# Pairing a minibinder with the strand and helices of an ABM domain

An exposed β-strand offers backbone hydrogen bonds to a partner that can line up beside it, while neighbouring helices ask for a close fit to a mixture of greasy and polar side chains. The site on this ABM domain-containing protein, from a Gammaproteobacteria bacterium, posed both problems at once to an 87-residue minibinder. All structures and binding outcomes described here were computed, and none was measured.

Target sequence: MIIVNAKLETNSSNISKIKSEVELIEKETLLEEGCQDYAFSVELNNPNVIRITEKWDNQKALEAHFTTPHMIRFQSVLSDNPVDKITAFFYEAKEVSPQGLDMEAFE

Starting binder: GLSSLSARLFDMVVVKIKDKRGNDYHVFILIFKVSDDELSVFWVLARKEGNDFHNVNPDTIELKVSEVKSVEDIVERVLRRAYRRIQ

The two are predicted to dock like this:
Amino acid sequence: MIIVNAKLETNSSNISKIKSEVELIEKETLLEEGCQDYAFSVELNNPNVIRITEKWDNQKALEAHFTTPHMIRFQSVLSDNPVDKITAFFYEAKEVSPQGLDMEAFE
Amino acid sequence: GLSSLSARLFDMVVVKIKDKRGNDYHVFILIFKVSDDELSVFWVLARKEGNDFHNVNPDTIELKVSEVKSVEDIVERVLRRAYRRIQ
Repeated sequence: MIIVNAKLETNSSNISKIKSEVELIEKETLLEEGCQDYAFSVELNNPNVIRITEKWDNQKALEAHFTTPHMIRFQSVLSDNPVDKITAFFYEAKEVSPQGLDMEAFE
Repeated sequence: GLSSLSARLFDMVVVKIKDKRGNDYHVFILIFKVSDDELSVFWVLARKEGNDFHNVNPDTIELKVSEVKSVEDIVERVLRRAYRRIQ
């Protein structure tokens, strides 16, 4: 399973244009094979900071996502409307309990 | 266990190019840092037709940080590959 934590540090000049693309991107991405979760959020204390949380079945599903027309369009929007900073981290992970129990053992 | 961090986005670059017939292409480049000396460069070659993109051709290049001079050097290496595909 792949977890993605991304952050867009936007500005007052570009936030509205970026936000206008979000509904389409979320809707189309959630329809992709292997997408388990995909959401944009705005930080309550920093309204120009957008966070993106994603959950994918595997690396192949995530790689296919980057080739989709909606992701290519979004990269074009970011290229034409530069944000202050983009950060993204990618993790290969499995779900665990808070107490360190291996939940996969309960098949 | 599994790795807690497998990669991070280092840079994102979009380059607009043309083929010999004047058709418009965009090269979408994502540069990931996989380790202290390892880069994975994911790139997509797409033909632009109005507001739509067609002929999406993804590929990946593995590079060492020690072997590249700059982001511009990485982009040049991608563009050589992209131009070979559109000729």

In the starting model, A7 and L9 in the binder's first strand paired with the backbone of target F90 and A88. Side chains across the binder's sheet lay against the target's helices, mainly at F66, T67, I72, Q75 and S79. Each variant was compared with its parent, the best design up to that point. Unless stated otherwise, residues numbered up to 58 are the binder's and higher numbers are the target's.

## S3T and V14W

With S3T and V14W, the modelled interface deteriorated. Loop position 3 only grazed the target before and after. W14, in the first strand, touched target S79 as valine had, but nearby M12 lost Q75 and L78, and F32 lost F66. The bulky indole may have disturbed its neighbours' packing.

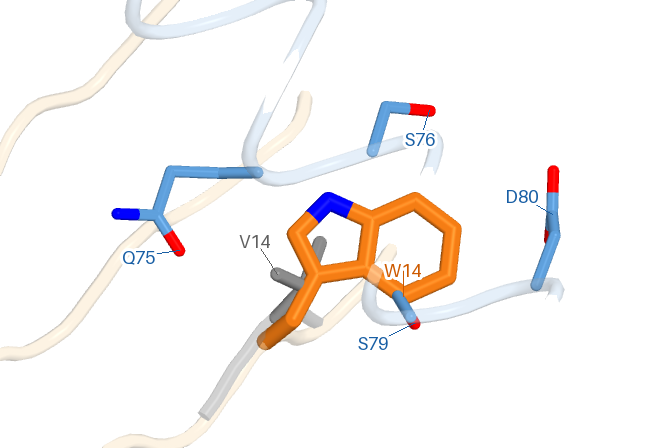
Binder mutation V14W near target Q75, S76, S79 and D80, with the old side chain gray, the new one orange and target residues blue. These views use one predicted model apiece and draw its polar contacts as dashes; the text goes by what most predictions agree on, which may be fewer bonds.

## F42Y and V44E

The third-strand pair F42Y and V44E also made the modelled interface worse. Y42 kept target F66 but lost T67, and E44 barely reached the surface where valine had packed on T67. A carboxylate is costly to shield from water, which may have made it a poor substitute.

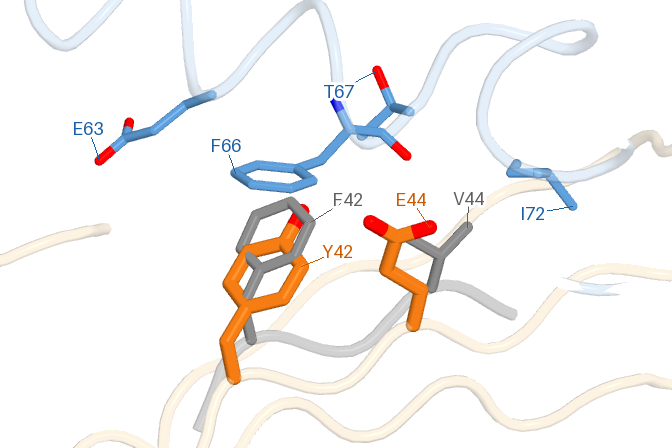
F42Y and V44E beside target E63, F66, T67 and I72.

## S4A, H26Q, L30I and F32Y

Combining S4A, H26Q, L30I and F32Y improved the modelled interface, and this variant became the parent. In the second strand, H26 had only brushed target S76. Q26 packed on it and hydrogen-bonded to Q75 and the I72 backbone, plausibly helped by its flexible reach. I30 kept the contact with F66, Y32 kept F90 but lost F66, and A4 grazed E92. The new hydrogen bonds offered an explanation, though no mutation was isolated.

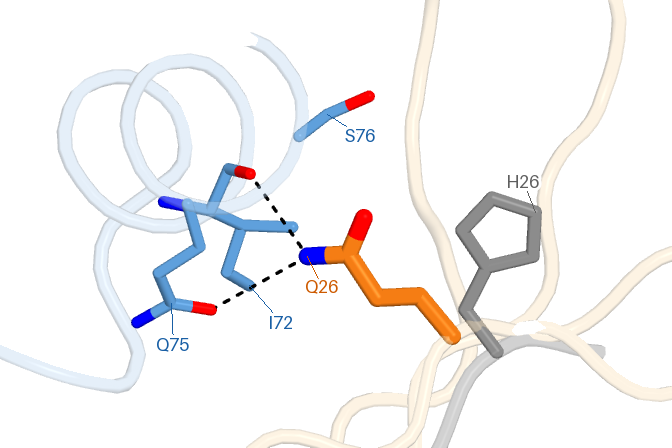
H26Q with target I72, Q75 and S76.

## A4V, S6T, A7S and K16I

The modelled interface deteriorated sharply with A4V, S6T, A7S and K16I. V4 gained packing on target Y91, T6 retained it, and S7 preserved the backbone pairing with F90. The conspicuous loss was the salt bridge from K16 to target D80, which uncharged isoleucine could not replace.

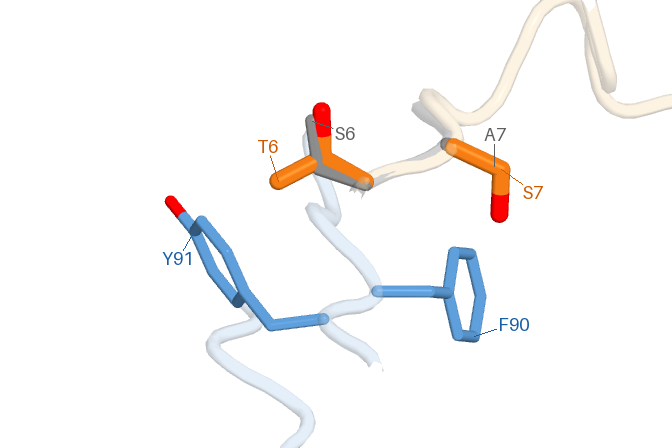
A7S and S6T alongside target F90 and Y91.

## F10I and F28N

F10I and F28N improved the modelled interface and were carried forward. Position 10 had no steady target contact in either form. In the second strand, F28 had packed on target F66 and Q75; N28 gave up F66 and added a hydrogen bond to Q75, while Q26 lost its own. An amide may suit the polar end of Q75 better than a phenyl ring, although an indirect effect of I10 remained possible.

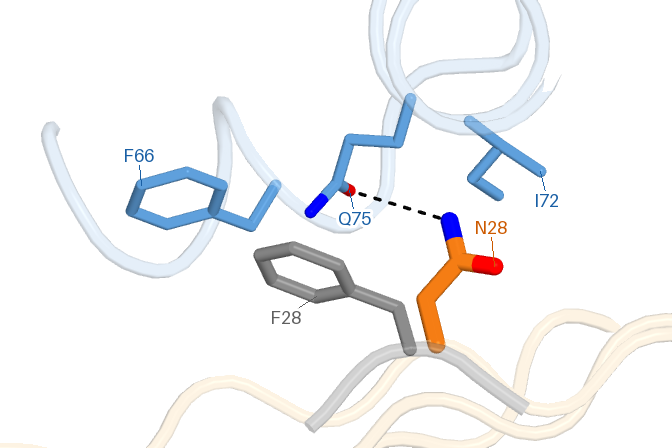
F28N near target F66, I72 and Q75.

## Q26H, N28Q, F42Y and V56L

Together, Q26H, N28Q, F42Y and V56L caused a large deterioration in the modelled interface. H26 bonded to target S76 instead of the I72 backbone, the longer Q28 bonded to both instead of Q75, and Y42 retained E63 and F66. In the fourth strand, L56 lost valine's packing on T67 and I72. The rearranged hydrogen bonds apparently did not compensate for what was lost.

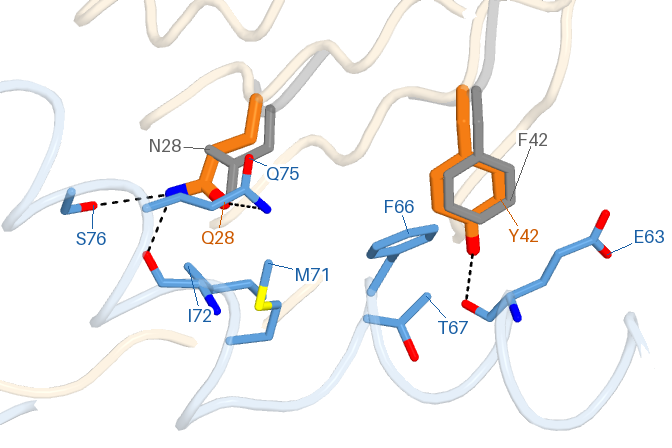
N28Q and F42Y among target E63, F66, T67, M71, I72, Q75 and S76.

## N28S and F42M

N28S with F42M left the modelled interface essentially unchanged, and the parent was retained. The short S28 lost the hydrogen bond to target Q75, while Q26 gained one to S76. M42 packed on E63 and F66 as phenylalanine had. This suggested that neither the bond from position 28 nor a ring at 42 was indispensable.

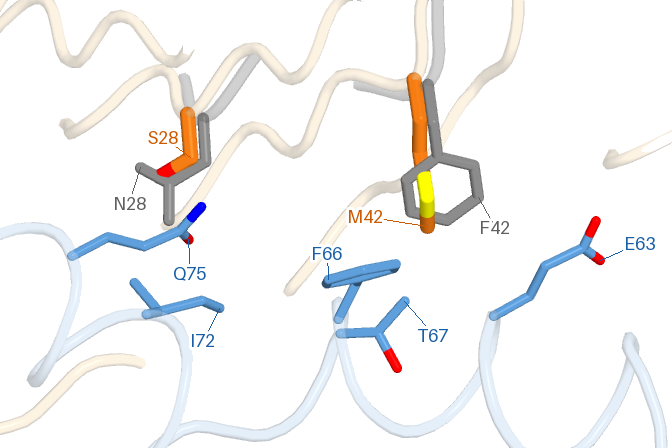
F42M and N28S with target E63, F66, T67, I72 and Q75.

## A7M and A46G

A poorer modelled interface followed A7M and A46G. M7 kept alanine's backbone bond and packing with target F90, and G46 lost a faint contact with I72. These small differences explained little, though glycine may have loosened the third strand.

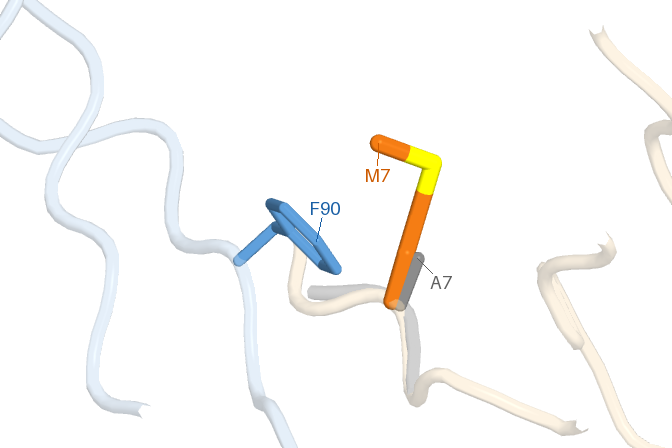
A7M beside target F90.

## A4K and N28V

A4K and N28V made the modelled interface much worse. K4 made no steady contact, and neighbouring L5 lost its backbone bond to target E92. V28 packed on Q75 but could not hydrogen-bond to it. Since the serine variant had tolerated losing that bond, frayed strand pairing or a nonpolar group beside Q75 seemed likelier causes.

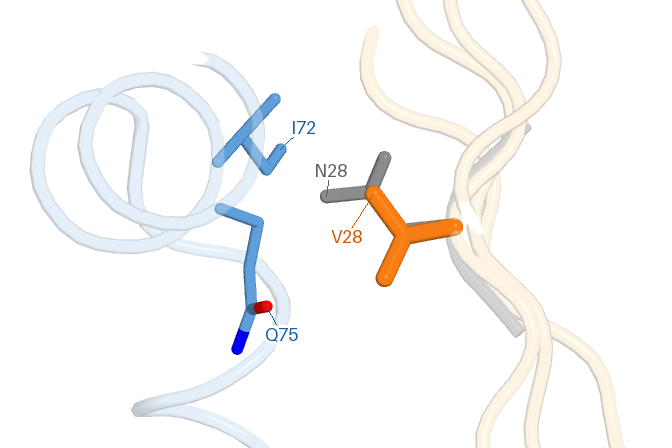
N28V near target I72 and Q75.

## A7I, R8K, Q26N and A46L

Under A7I, R8K, Q26N and A46L, the modelled interface deteriorated substantially. I7 and K8 maintained the contacts with target F90 and F89, and L46 packed on I72. N26, a methylene shorter than glutamine, lost the bond to the I72 backbone, perhaps for lack of reach. L9 also lost I86, and F53 lost R73.

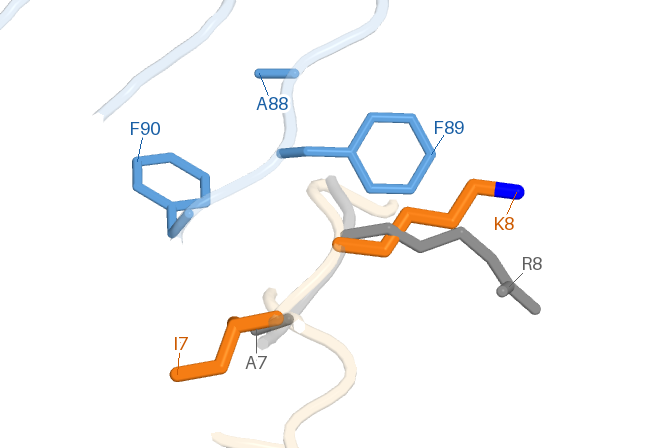
A7I and R8K along target A88, F89 and F90.

## L9Y and V44F

The modelled interface fell well below the parent's with L9Y and V44F. Y9 preserved leucine's contacts with target I86 and A88, and F44 extended from T67 to F66 and I72. However, N28, F53 and V56 lost packing on Q75, R73 and I72, respectively. The larger rings may have propped the surfaces apart.

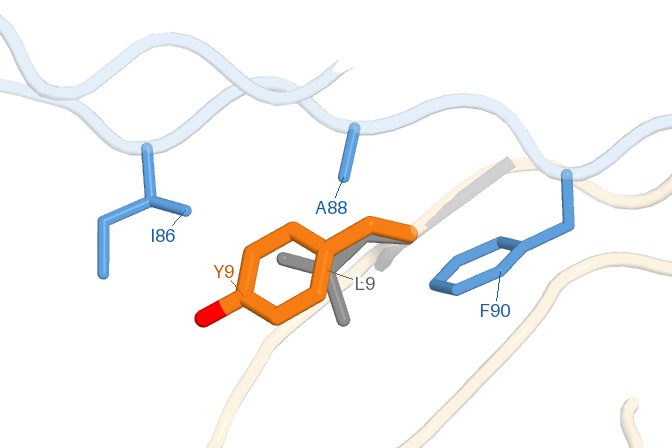
L9Y with target I86, A88 and F90.

## N28P and F42E

N28P and F42E brought a severe deterioration of the modelled interface. P28 traded target Q75 for I72, and Q26 lost its bond to the I72 backbone. Proline lacks the backbone NH used in sheet pairing and may have distorted the strand. E42 replaced packing on E63 and F66 with a negative charge close to E63, a likely repulsion.

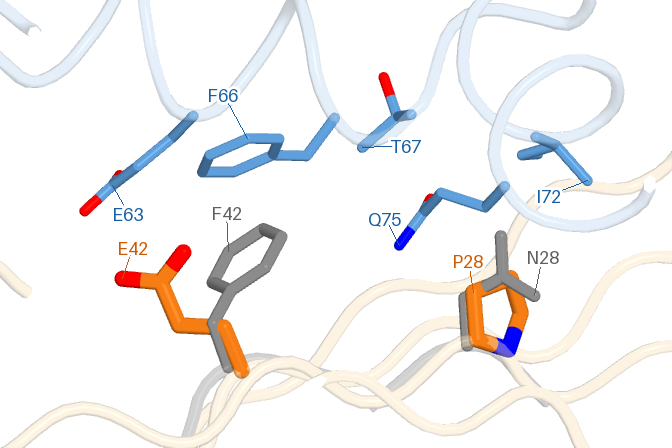
F42E and N28P near target E63, F66, T67, I72 and Q75.

## Q26D and P58I

With Q26D and P58I, the modelled interface deteriorated. D26 bonded to target S76 instead of the I72 backbone, whose carbonyl needs a donor that aspartate ordinarily lacks. I58, in the fourth strand, touched T67 as proline had, while V56 lost T67 and I72.

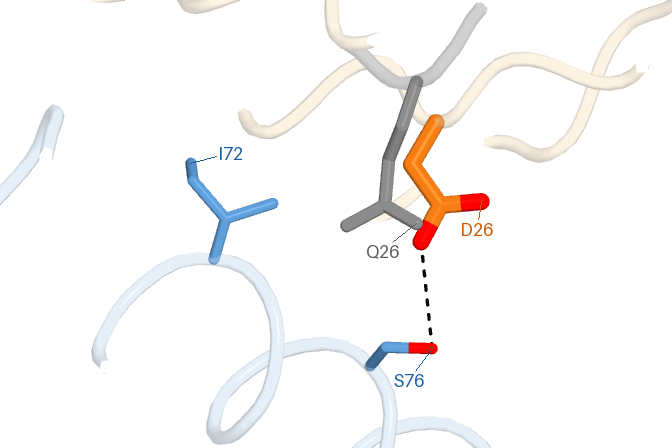
Q26D beside target I72 and S76.

## A7Y and P58H

The modelled interface improved with A7Y and P58H, making this variant the parent. Y7 retained the backbone bond and packing with target F90 and added a hydrogen bond to Q59. Tyrosine could plausibly lay its ring on one residue while its hydroxyl reached the other. H58 still packed on T67, and its share of the gain was unresolved. V56 lost T67 and I72 here too, so those contacts appeared dispensable.

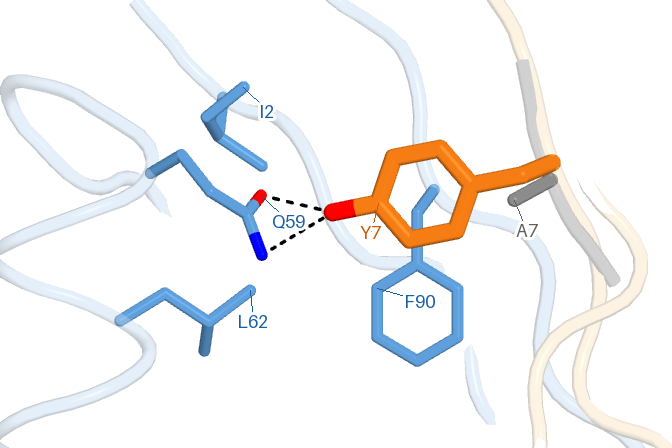
A7Y among target I2, Q59, L62 and F90.

## Y7D and F42S

Introducing Y7D and F42S greatly worsened the modelled interface. D7 kept the contacts with target F90 but lost Q59, and S42 held only F66, giving up E63 and T67. Both replaced large rings with small polar groups, probably leaving hydrophobic surface poorly covered.

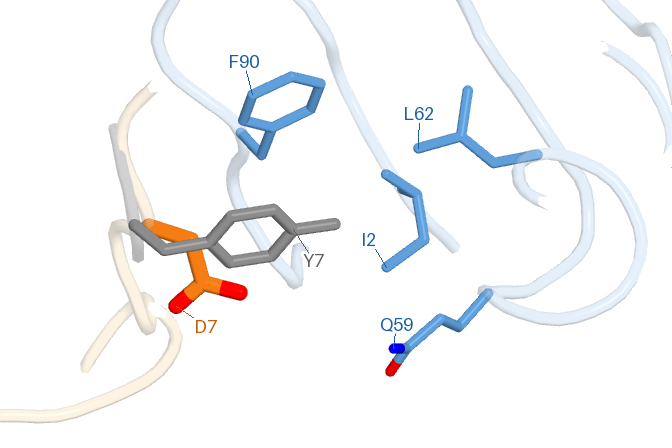
Y7D near target I2, Q59, L62 and F90.

## R8W and V44Q

For R8W and V44Q, the modelled interface deteriorated markedly. W8 packed on target F89 as arginine had. Q44 kept I72 and exchanged T67 packing for a bond to the F66 backbone. F42 lost E63 and T67, and Y7 lost Q59, suggesting that the binder's fit had shifted.

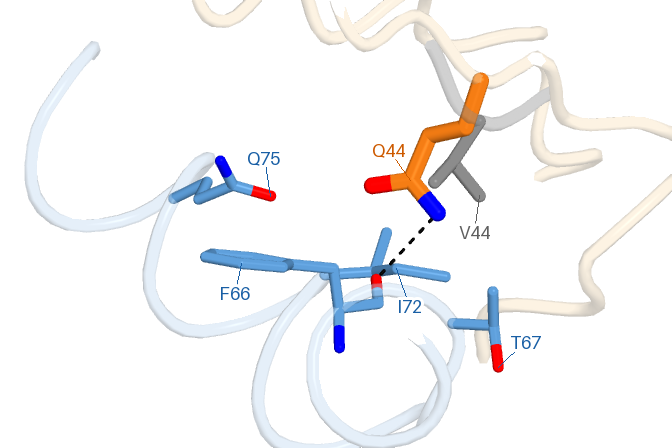
V44Q with target F66, T67, I72 and Q75.

## I30L and V44E

I30L and V44E produced a far poorer modelled interface. L30 still touched target F66, and E44 touched T67 and I72, but with no positive partner for its charge. Further away, L5, S6 and Y7 lost their contacts with E92, Y91 and Q59, respectively. A poor fit on the helices may have pulled at the paired strand.

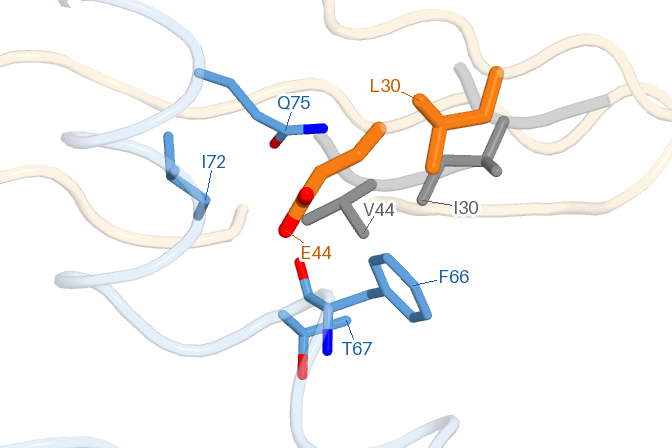
V44E and I30L near target F66, T67, I72 and Q75.

## S6T, K16R, Y32H and V44R

The combination of S6T, K16R, Y32H and V44R saw the modelled interface deteriorate steeply. T6 retained target Y91, R16 retained the D80 salt bridge, and H32 added F66 to its F90 contact. R44 kept valine's contacts and bonded to the T67 backbone. Yet the hydrogen bonds from L5 to E92, Y7 to Q59 and Q26 to I72 disappeared, possibly because accommodating arginine shifted the sheet.

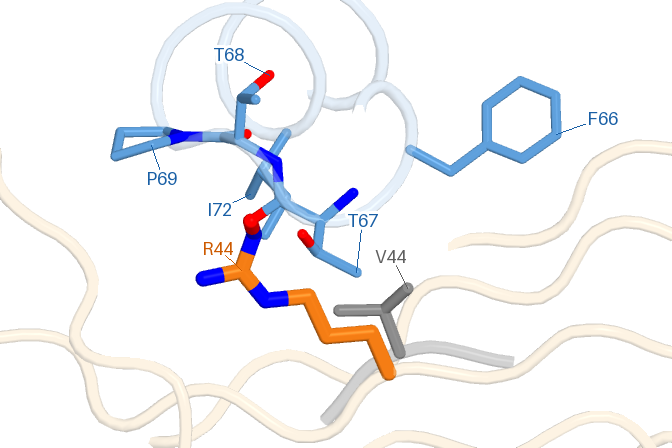
V44R among target F66, T67, T68, P69 and I72.

## The resulting design

The best design was the A7Y and P58H variant, which also carried S4A, F10I, H26Q, F28N, L30I and F32Y. Its interface was confidently predicted and far better than the starting model's.

Final binder: GLSALSYRLIDMVVVKIKDKRGNDYQVNIIIYKVSDDELSVFWVLARKEGNDFHNVNHDTIELKVSEVKSVEDIVERVLRRAYRRIQ

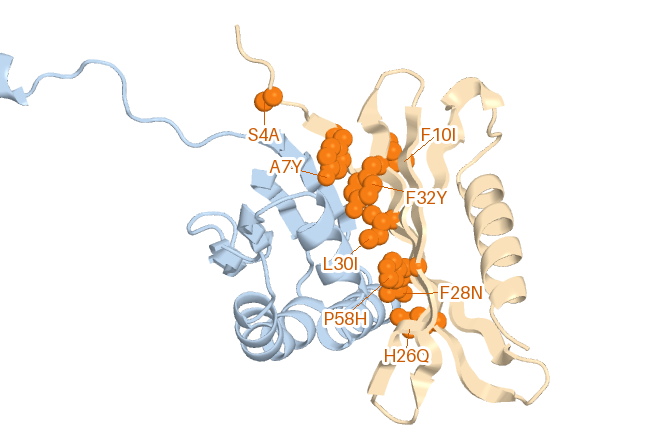
The final complex, with the target pale blue, the binder pale orange and side chains that differ from the start as orange spheres.

## What the predictions favored

Mutations always came in groups, so each preference remained an inference. Along the target's strand, the predictions favored backbone pairing from binder positions 5, 7 and 9 to E92, F90 and A88, with leucine at 9 and a tyrosine at 7 bridging F90 and Q59.

On the polar part of the helices, they favored glutamine at binder position 26 to reach the I72 backbone, a small polar residue such as asparagine or serine at 28 beside Q75, and lysine at 16 opposite D80. Around target F66, T67 and I72, they favored hydrophobic packing: isoleucine at 30, phenylalanine or methionine at 42, and a compact valine at 44.

The choices to avoid were an acid facing target E63, a small polar residue at 42, proline or glycine within the binder's middle strands, and bulky or charged residues at 44. Every variant that replaced V44 had a poorer modelled interface, even when the new side chain added contacts.